A nanobody against the RNA-binding protein KhpA

An arginine projects from a helix of KhpA, an RNA-binding protein from Bacillales, beside a hydrophobic patch and the exposed edge of a beta strand. The nanobody studied here meets this site mainly through its third binding loop, CDR3. All structures and outcomes are computed from predictions of the interface, not measured.

Target sequence: MKTLLETIVRSLVDHPECVVIRETEQQQSITYAIALHHEDVGKVIGKNGRMIQAIRTVVQAANESKKRIDVRIEE

Starting nanobody: EVQLVESGGGLVQPGGSLTLSCAASGFTVSDYKNAWYRQAPGKKRELVAGIDRAGSTEYMDSVKGRFTISRDNAKNSVYLQMNSLRAEDTAVYYCATIFQGGGFGDYVTIELYLWGQGTLVTVSS

Structure prediction before any mutation:
Amino acid sequence: MKTLLETIVRSLVDHPECVVIRETEQQQSITYAIALHHEDVGKVIGKNGRMIQAIRTVVQAANESKKRIDVRIEE
Amino acid sequence: EVQLVESGGGLVQPGGSLTLSCAASGFTVSDYKNAWYRQAPGKKRELVAGIDRAGSTEYMDSVKGRFTISRDNAKNSVYLQMNSLRAEDTAVYYCATIFQGGGFGDYVTIELYLWGQGTLVTVSS
């Protein structure tokens, strides 16, 4: 999951070197905290939120853990 | 292009008033929660006022009765009316839109803050 998110987010942004993902696993959830360049936040959102919704759909389809996935974007 | 652009900051005397504007591009502001934050030198960024999709508002205690958040959907913009300004209101003010999504079943939640560049408000004699 972490590598998938890294690949997707780095493909969307102008500053892929700033993309850092931290994974924290708990009993019932996995949290992915994504740091990226502030100028790239809009590219991850996409017009009318379409890109961030697509990312959510891909993560949901790829989730084999049966845990809740929480994705947060920092900065 | 998906962005927020603040304007309306400046120098104002104590007791004065100022209106901040936040113009959104690439999405409809009324589809999301919007907020104003501020950051004074050497301090953490703090929530000043928020407005949800239904138009329900919230305010930090120190600005209640002095500040009003509003939204103009025709202009795709969010505003902060600031009255009775005090020296402690001096800060960079940021507009934010909170993009949230979630599902049910094998669900994924996402939260992302979109920020503007900030506009400086200085309250000084």

Residues are numbered sequentially along each chain, without an antibody numbering scheme. Each round mutates the baseline, the best design so far.

Q: In round 1, the binder's Leu112 rests against target Val41, Ile45 and Ile73. What does Leu112→Gly do?

A: It ranks worse, so leucine stays. The pose changes, and the glycine forms a backbone hydrogen bond with target Gly46, probably poor compensation for the lost hydrophobic packing.

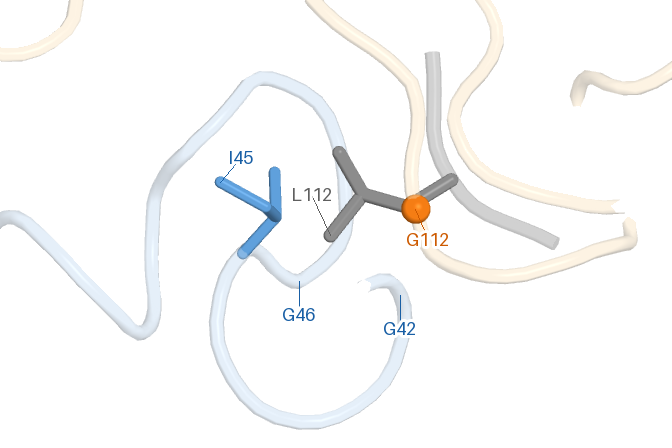
Leu112→Gly, with the old binder laid onto the new pose, shows the old residue in gray, the new in orange and target Gly42, Ile45 and Gly46 in blue. Only one of the repeated predictions is pictured each time, with dashes for its possible hydrogen bonds; the text goes by what most predictions agree on, which may be fewer bonds.

Q: Binder Thr109 pairs its backbone with target Ile69 and Val71 and hydrogen-bonds to Asp70. How does Thr109→Val fare in round 2?

A: It ranks about the same and is not kept. Valine preserves the pairing and trades the Asp70 bond for packing against target Arg68, suggesting that the hydroxyl is dispensable.

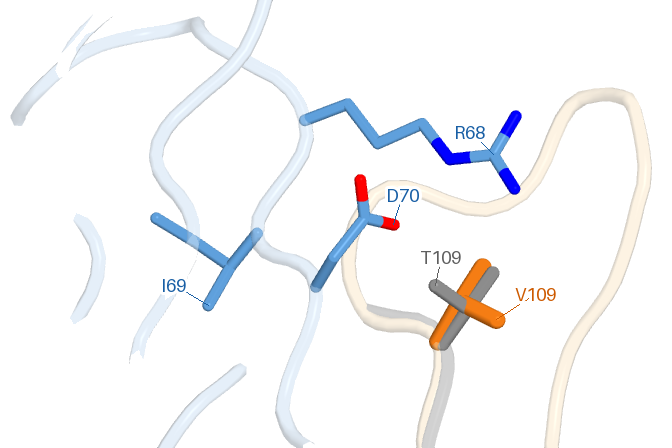
Thr109→Val is shown with target Arg68, Ile69 and Asp70.

Q: Round 3 makes Phe99→Leu, replacing a CDR3 ring that lies against target Ile45. What follows?

A: A large predicted loss, so phenylalanine remains. No reliable pose emerges; leucine may be too small or poorly shaped to support this part of the interface.

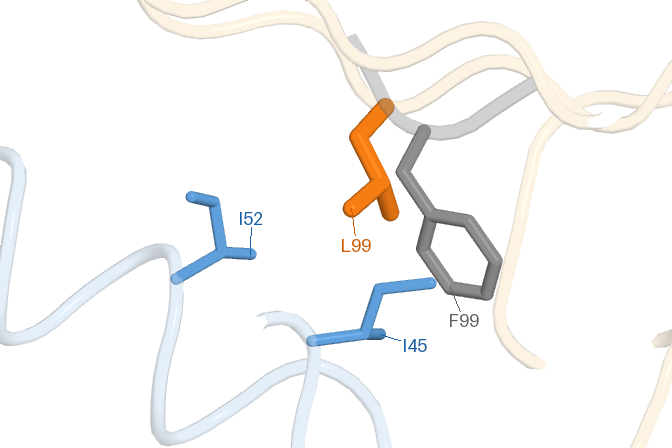
Phe99→Leu is shown with target Ile45 and Ile52.

Q: Binder Val108 nestles among target Arg56, Val59, Gln60 and Ile69. What comes of Val108→Leu in round 4?

A: The calculation strongly disfavors it, and valine stays. The binder cannot be placed with confidence, perhaps because the longer side chain fits poorly between helix and strand.

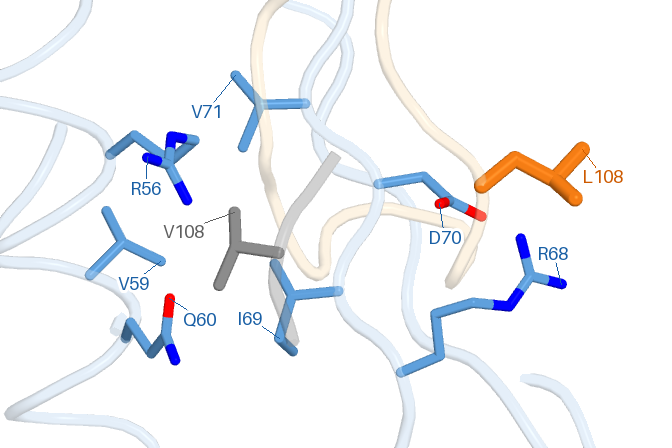
Val108→Leu is laid onto the earlier pose, near target Arg56, Val59, Gln60 and Ile69.

Q: Round 5 combines Phe27→Leu, Tyr107→Phe and Glu111→Ala. Phe27, in CDR1, grazes target Asn48, while Tyr107 pairs its backbone with target Ile69, and Glu111 with Val71 and Ile73. How does the trio rank?

A: Far worse, and all three are dropped. With no dependable pose, the blame cannot be assigned to any one mutation.

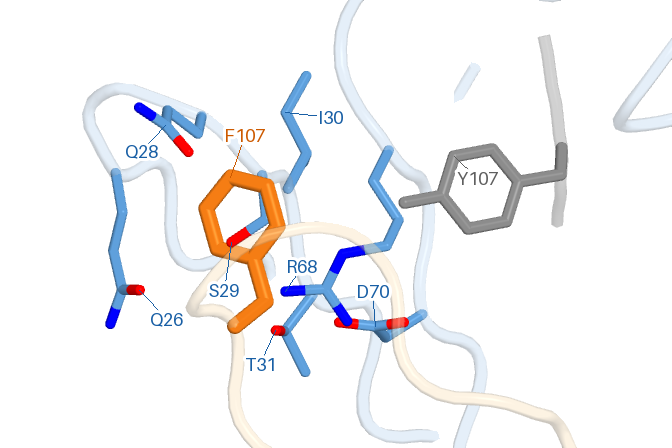
Tyr107→Phe is laid onto the earlier pose, near target Gln28, Thr31, Arg68 and Asp70.

Q: Phe104, in CDR3, has no consistent contact with the target. What does Phe104→Pro do in round 6?

A: It gives a better predicted binder, which becomes the baseline. Proline only brushes target Arg68, while binder Leu112 gains packing against target Ile52. Proline restricts the backbone and may steady the loop in a suitable shape.

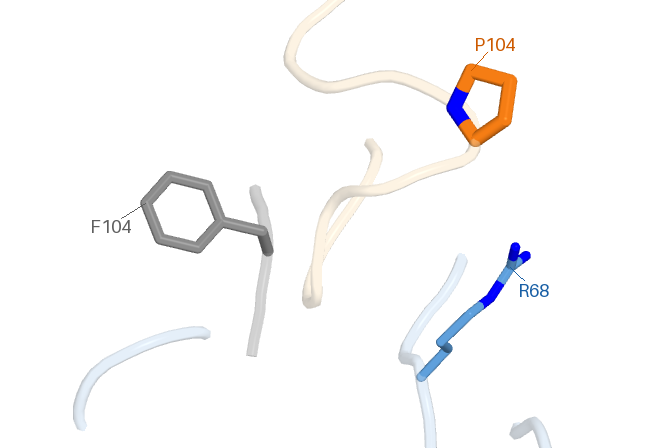
Phe104→Pro is shown with target Arg68, the old binder laid onto the new pose.

Q: Gly26, in CDR1, shares a backbone hydrogen bond with target Asn48. How does Gly26→Leu compare in round 7?

A: The ranking is essentially unchanged, so glycine stays. Leucine keeps the bond and leans on target Lys47, a contact that apparently adds little.

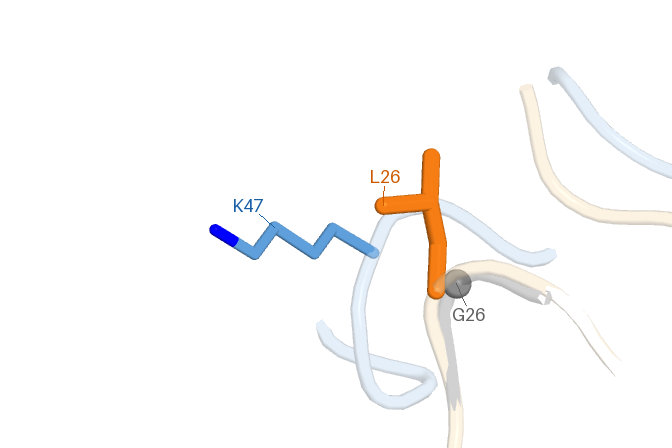
Gly26→Leu is shown with target Lys47.

Q: Round 8 makes Phe27→Tyr, adding a hydroxyl to the binder ring that skims target Asn48. What is the result?

A: A predicted gain, and Tyr27 joins Pro104 in the baseline. Tyrosine also makes only glancing contact with Asn48, so the contacts do not explain the improvement.

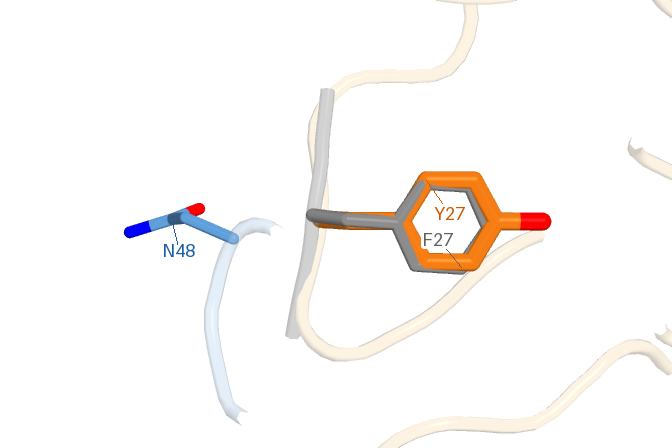
Phe27→Tyr is shown with target Asn48.

Q: Round 9 brings Gly26→Tyr, Tyr107→Glu and Val108→Leu. The old residues' backbones bond to target Asn48, Ile69 and Arg56 respectively, and Val108 also touches Val59 and Gln60. How does this variant fare?

A: It is far less likely to bind, by the model, and is discarded. The Asn48 and Ile69 bonds survive, Tyr26 meets target Lys47, and Leu108 lies against the helix. However, binder Ile110 loses target Ile73, and binder Leu112 loses Ile52. Round 4 makes Leu108 the main suspect, though the others may contribute.

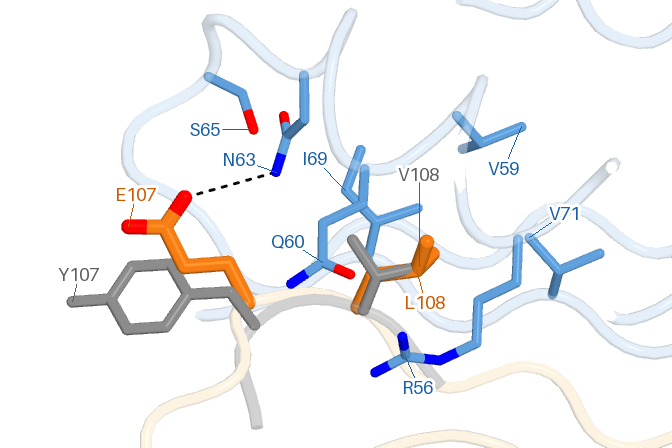
Val108→Leu and Tyr107→Glu are shown with target Arg56, Val59, Gln60 and Ile69.

Q: Binder Leu112 now contacts target Val41, Val44, Ile45, Ile52 and Ile73. What happens with Leu112→Trp in round 10?

A: It ranks far worse, leaving the baseline intact. Tryptophan reaches target Ile34 and Leu36 but gives up Val41 and Ile45, and binder Ile110 loses Ile73. The bulky ring probably distorts the surrounding packing.

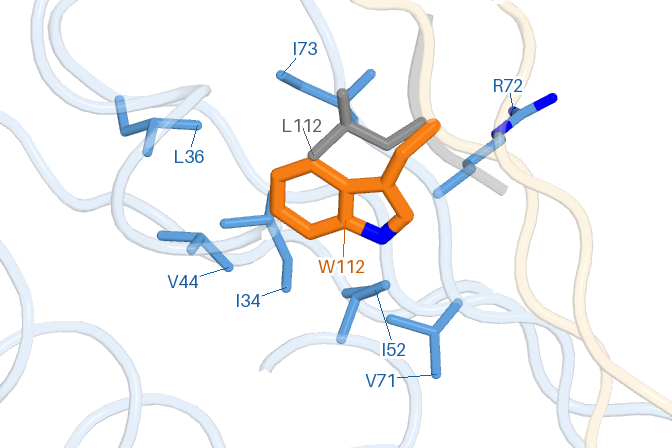
Leu112→Trp is shown with target Ile34, Leu36, Val44, Ile52 and Ile73.

Q: In CDR3, Gly101 grazes target Arg56, Asp106 forms a salt bridge with it, and Leu114 covers target Ile45. What do Gly101→Ala, Asp106→Thr and Leu114→Ile do together in round 11?

A: They make a poorer predicted binder and are not kept. Ala101 meets target Ile52, Gln53 and Arg56, and Ile114 shifts to Val41. The salt bridge disappears, as do hydrogen bonds to target Asn48 and Asp70. These losses may outweigh the new contacts, but no mutation is tested alone.

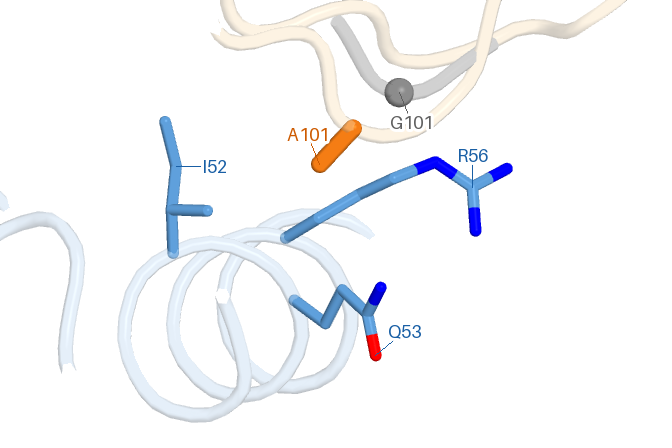
Gly101→Ala is shown with target Ile52, Gln53 and Arg56.

Q: Binder Glu111 pairs its backbone with target Val71 and Ile73. Where does Glu111→Ser rank in round 12?

A: About level with the baseline, which keeps glutamate. Serine makes the same bonds, so the backbone seems to do the work here.

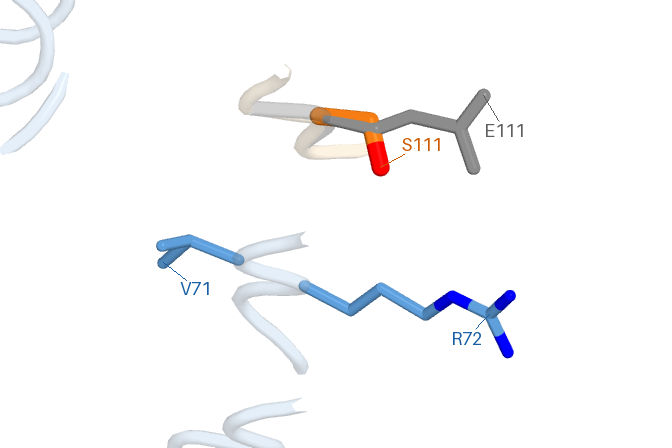
Glu111→Ser is shown with target Val71 and Arg72.

Q: Binder Ile110 sits among target Ile52, Ile55, Arg56, Val71 and Ile73. What does Ile110→Glu bring in round 13?

A: A large predicted loss, so isoleucine stays. The model finds no convincing pose. Burying a charge in this mostly hydrophobic pocket is probably costly, even with Arg56 nearby.

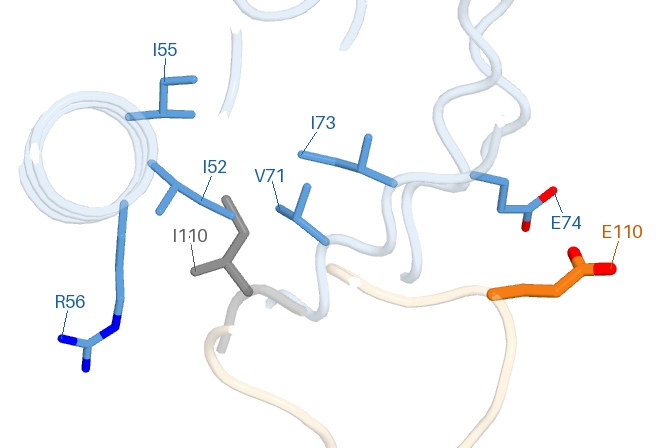
Ile110→Glu is laid onto the earlier pose, near target Ile52, Ile55, Arg56, Val71 and Ile73.

Q: Round 14 returns to binder Thr109, bonded to target Ile69, Asp70 and Val71. How does Thr109→Lys fare?

A: It is strongly disfavored by the calculation and dropped. Backbone pairing persists, but the Asp70 bond goes, binder Val108 loses its bond to target Arg56, and binder Ile110 loses Ile73. Since valine gives up the Asp70 bond harmlessly, lysine's length, charge or lack of strand-favoring beta branching is the likelier cause.

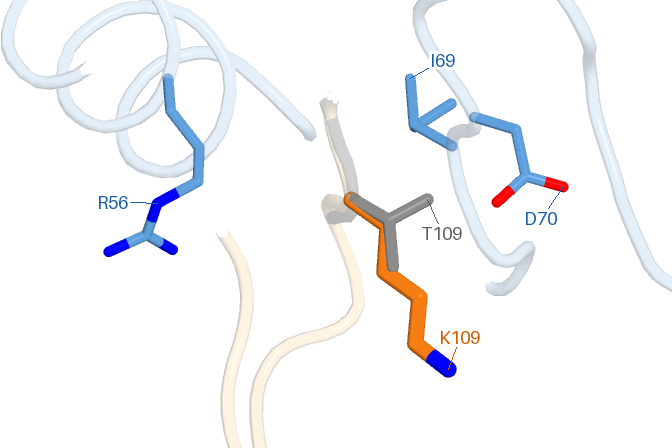
Thr109→Lys is shown with target Arg56, Ile69 and Asp70.

Q: Round 15 makes Gly26→Thr, where the binder's backbone bonds to target Asn48. What follows?

A: The variant ranks far worse, and glycine remains. Threonine makes no lasting target contact, and binder Leu114 leaves target Ile45. Leucine and tyrosine both preserve the Asn48 bond, so branching close to the backbone may matter more here than size.

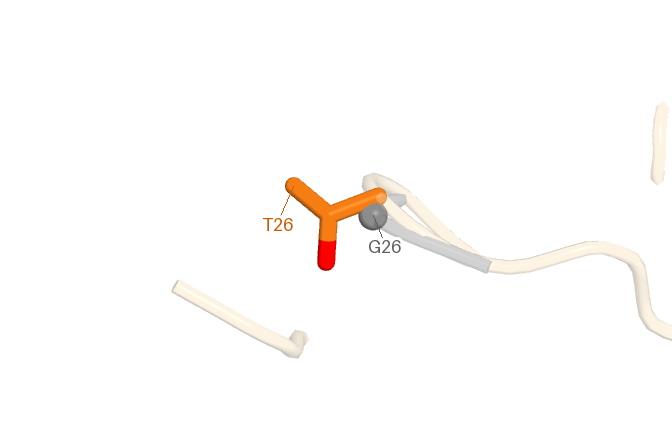
Gly26→Thr is shown with the old binder laid onto the new pose and no target residue close enough to draw.

Q: Round 16 combines Gly101→Val, Asp106→Glu and Leu112→Val. Gly101 brushes target Arg56, Asp106 pairs with its charge, and Leu112 touches target Val41, Val44, Ile45, Ile52 and Ile73. How does the combination rank?

A: Better, and all three enter the baseline. Val101 packs against target Ile52 and Arg56, Glu106 keeps the salt bridge, and Val112 retains Ile45, Ile52 and Ile73. Added packing with the charge pair intact may explain the gain, though no single mutation can be credited.

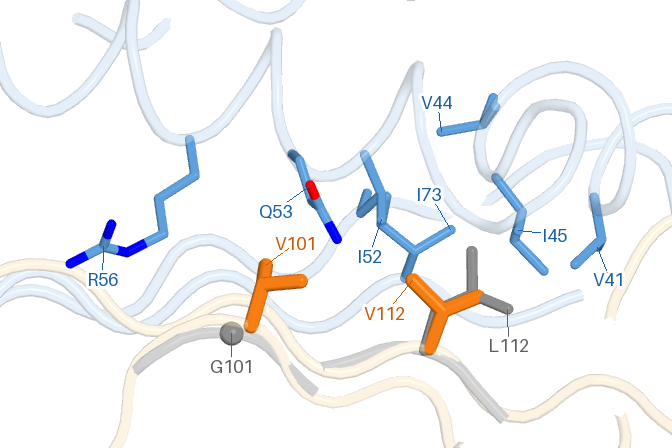
Leu112→Val and Gly101→Val are shown with target Ile45, Ile52, Arg56 and Ile73.

The best design overall carries Phe27→Tyr, Gly101→Val, Phe104→Pro, Asp106→Glu and Leu112→Val. It ranks far better than the start, and its interface is predicted with confidence.

Final nanobody: EVQLVESGGGLVQPGGSLTLSCAASGYTVSDYKNAWYRQAPGKKRELVAGIDRAGSTEYMDSVKGRFTISRDNAKNSVYLQMNSLRAEDTAVYYCATIFQVGGPGEYVTIEVYLWGQGTLVTVSS

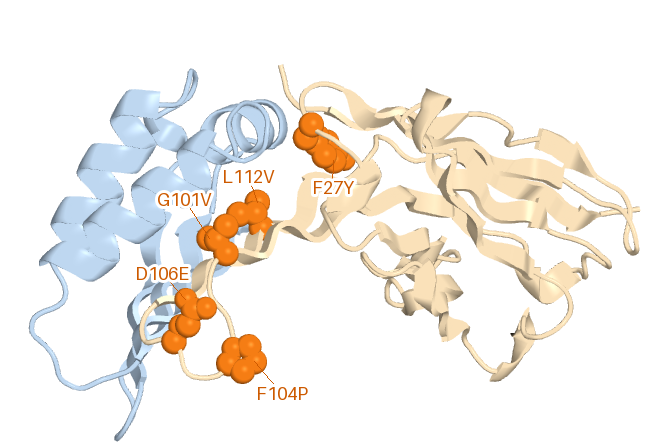
The final complex shows the target in pale blue and the binder in pale orange, with side chains that differ from the start as orange spheres.

Against KhpA, the predictions favor a CDR3 whose backbone at positions 107, 109 and 111 pairs with target Ile69, Val71 and Ile73. Along this strand they favor valine at 108, threonine or valine at 109, isoleucine at 110 and a medium-sized aliphatic residue at 112, with binder Phe99 and Leu114 covering target Ile45. The best design also meets target Arg56 with an acid at 106 and valine at 101, and benefits from Pro104 and Tyr27 at the margins.

The calculation disfavors charged replacements such as Lys109 and Glu110, leucine at 99 or 108, either extreme of size at 112, and threonine at 26, where glycine or leucine preserves the backbone bond to target Asn48.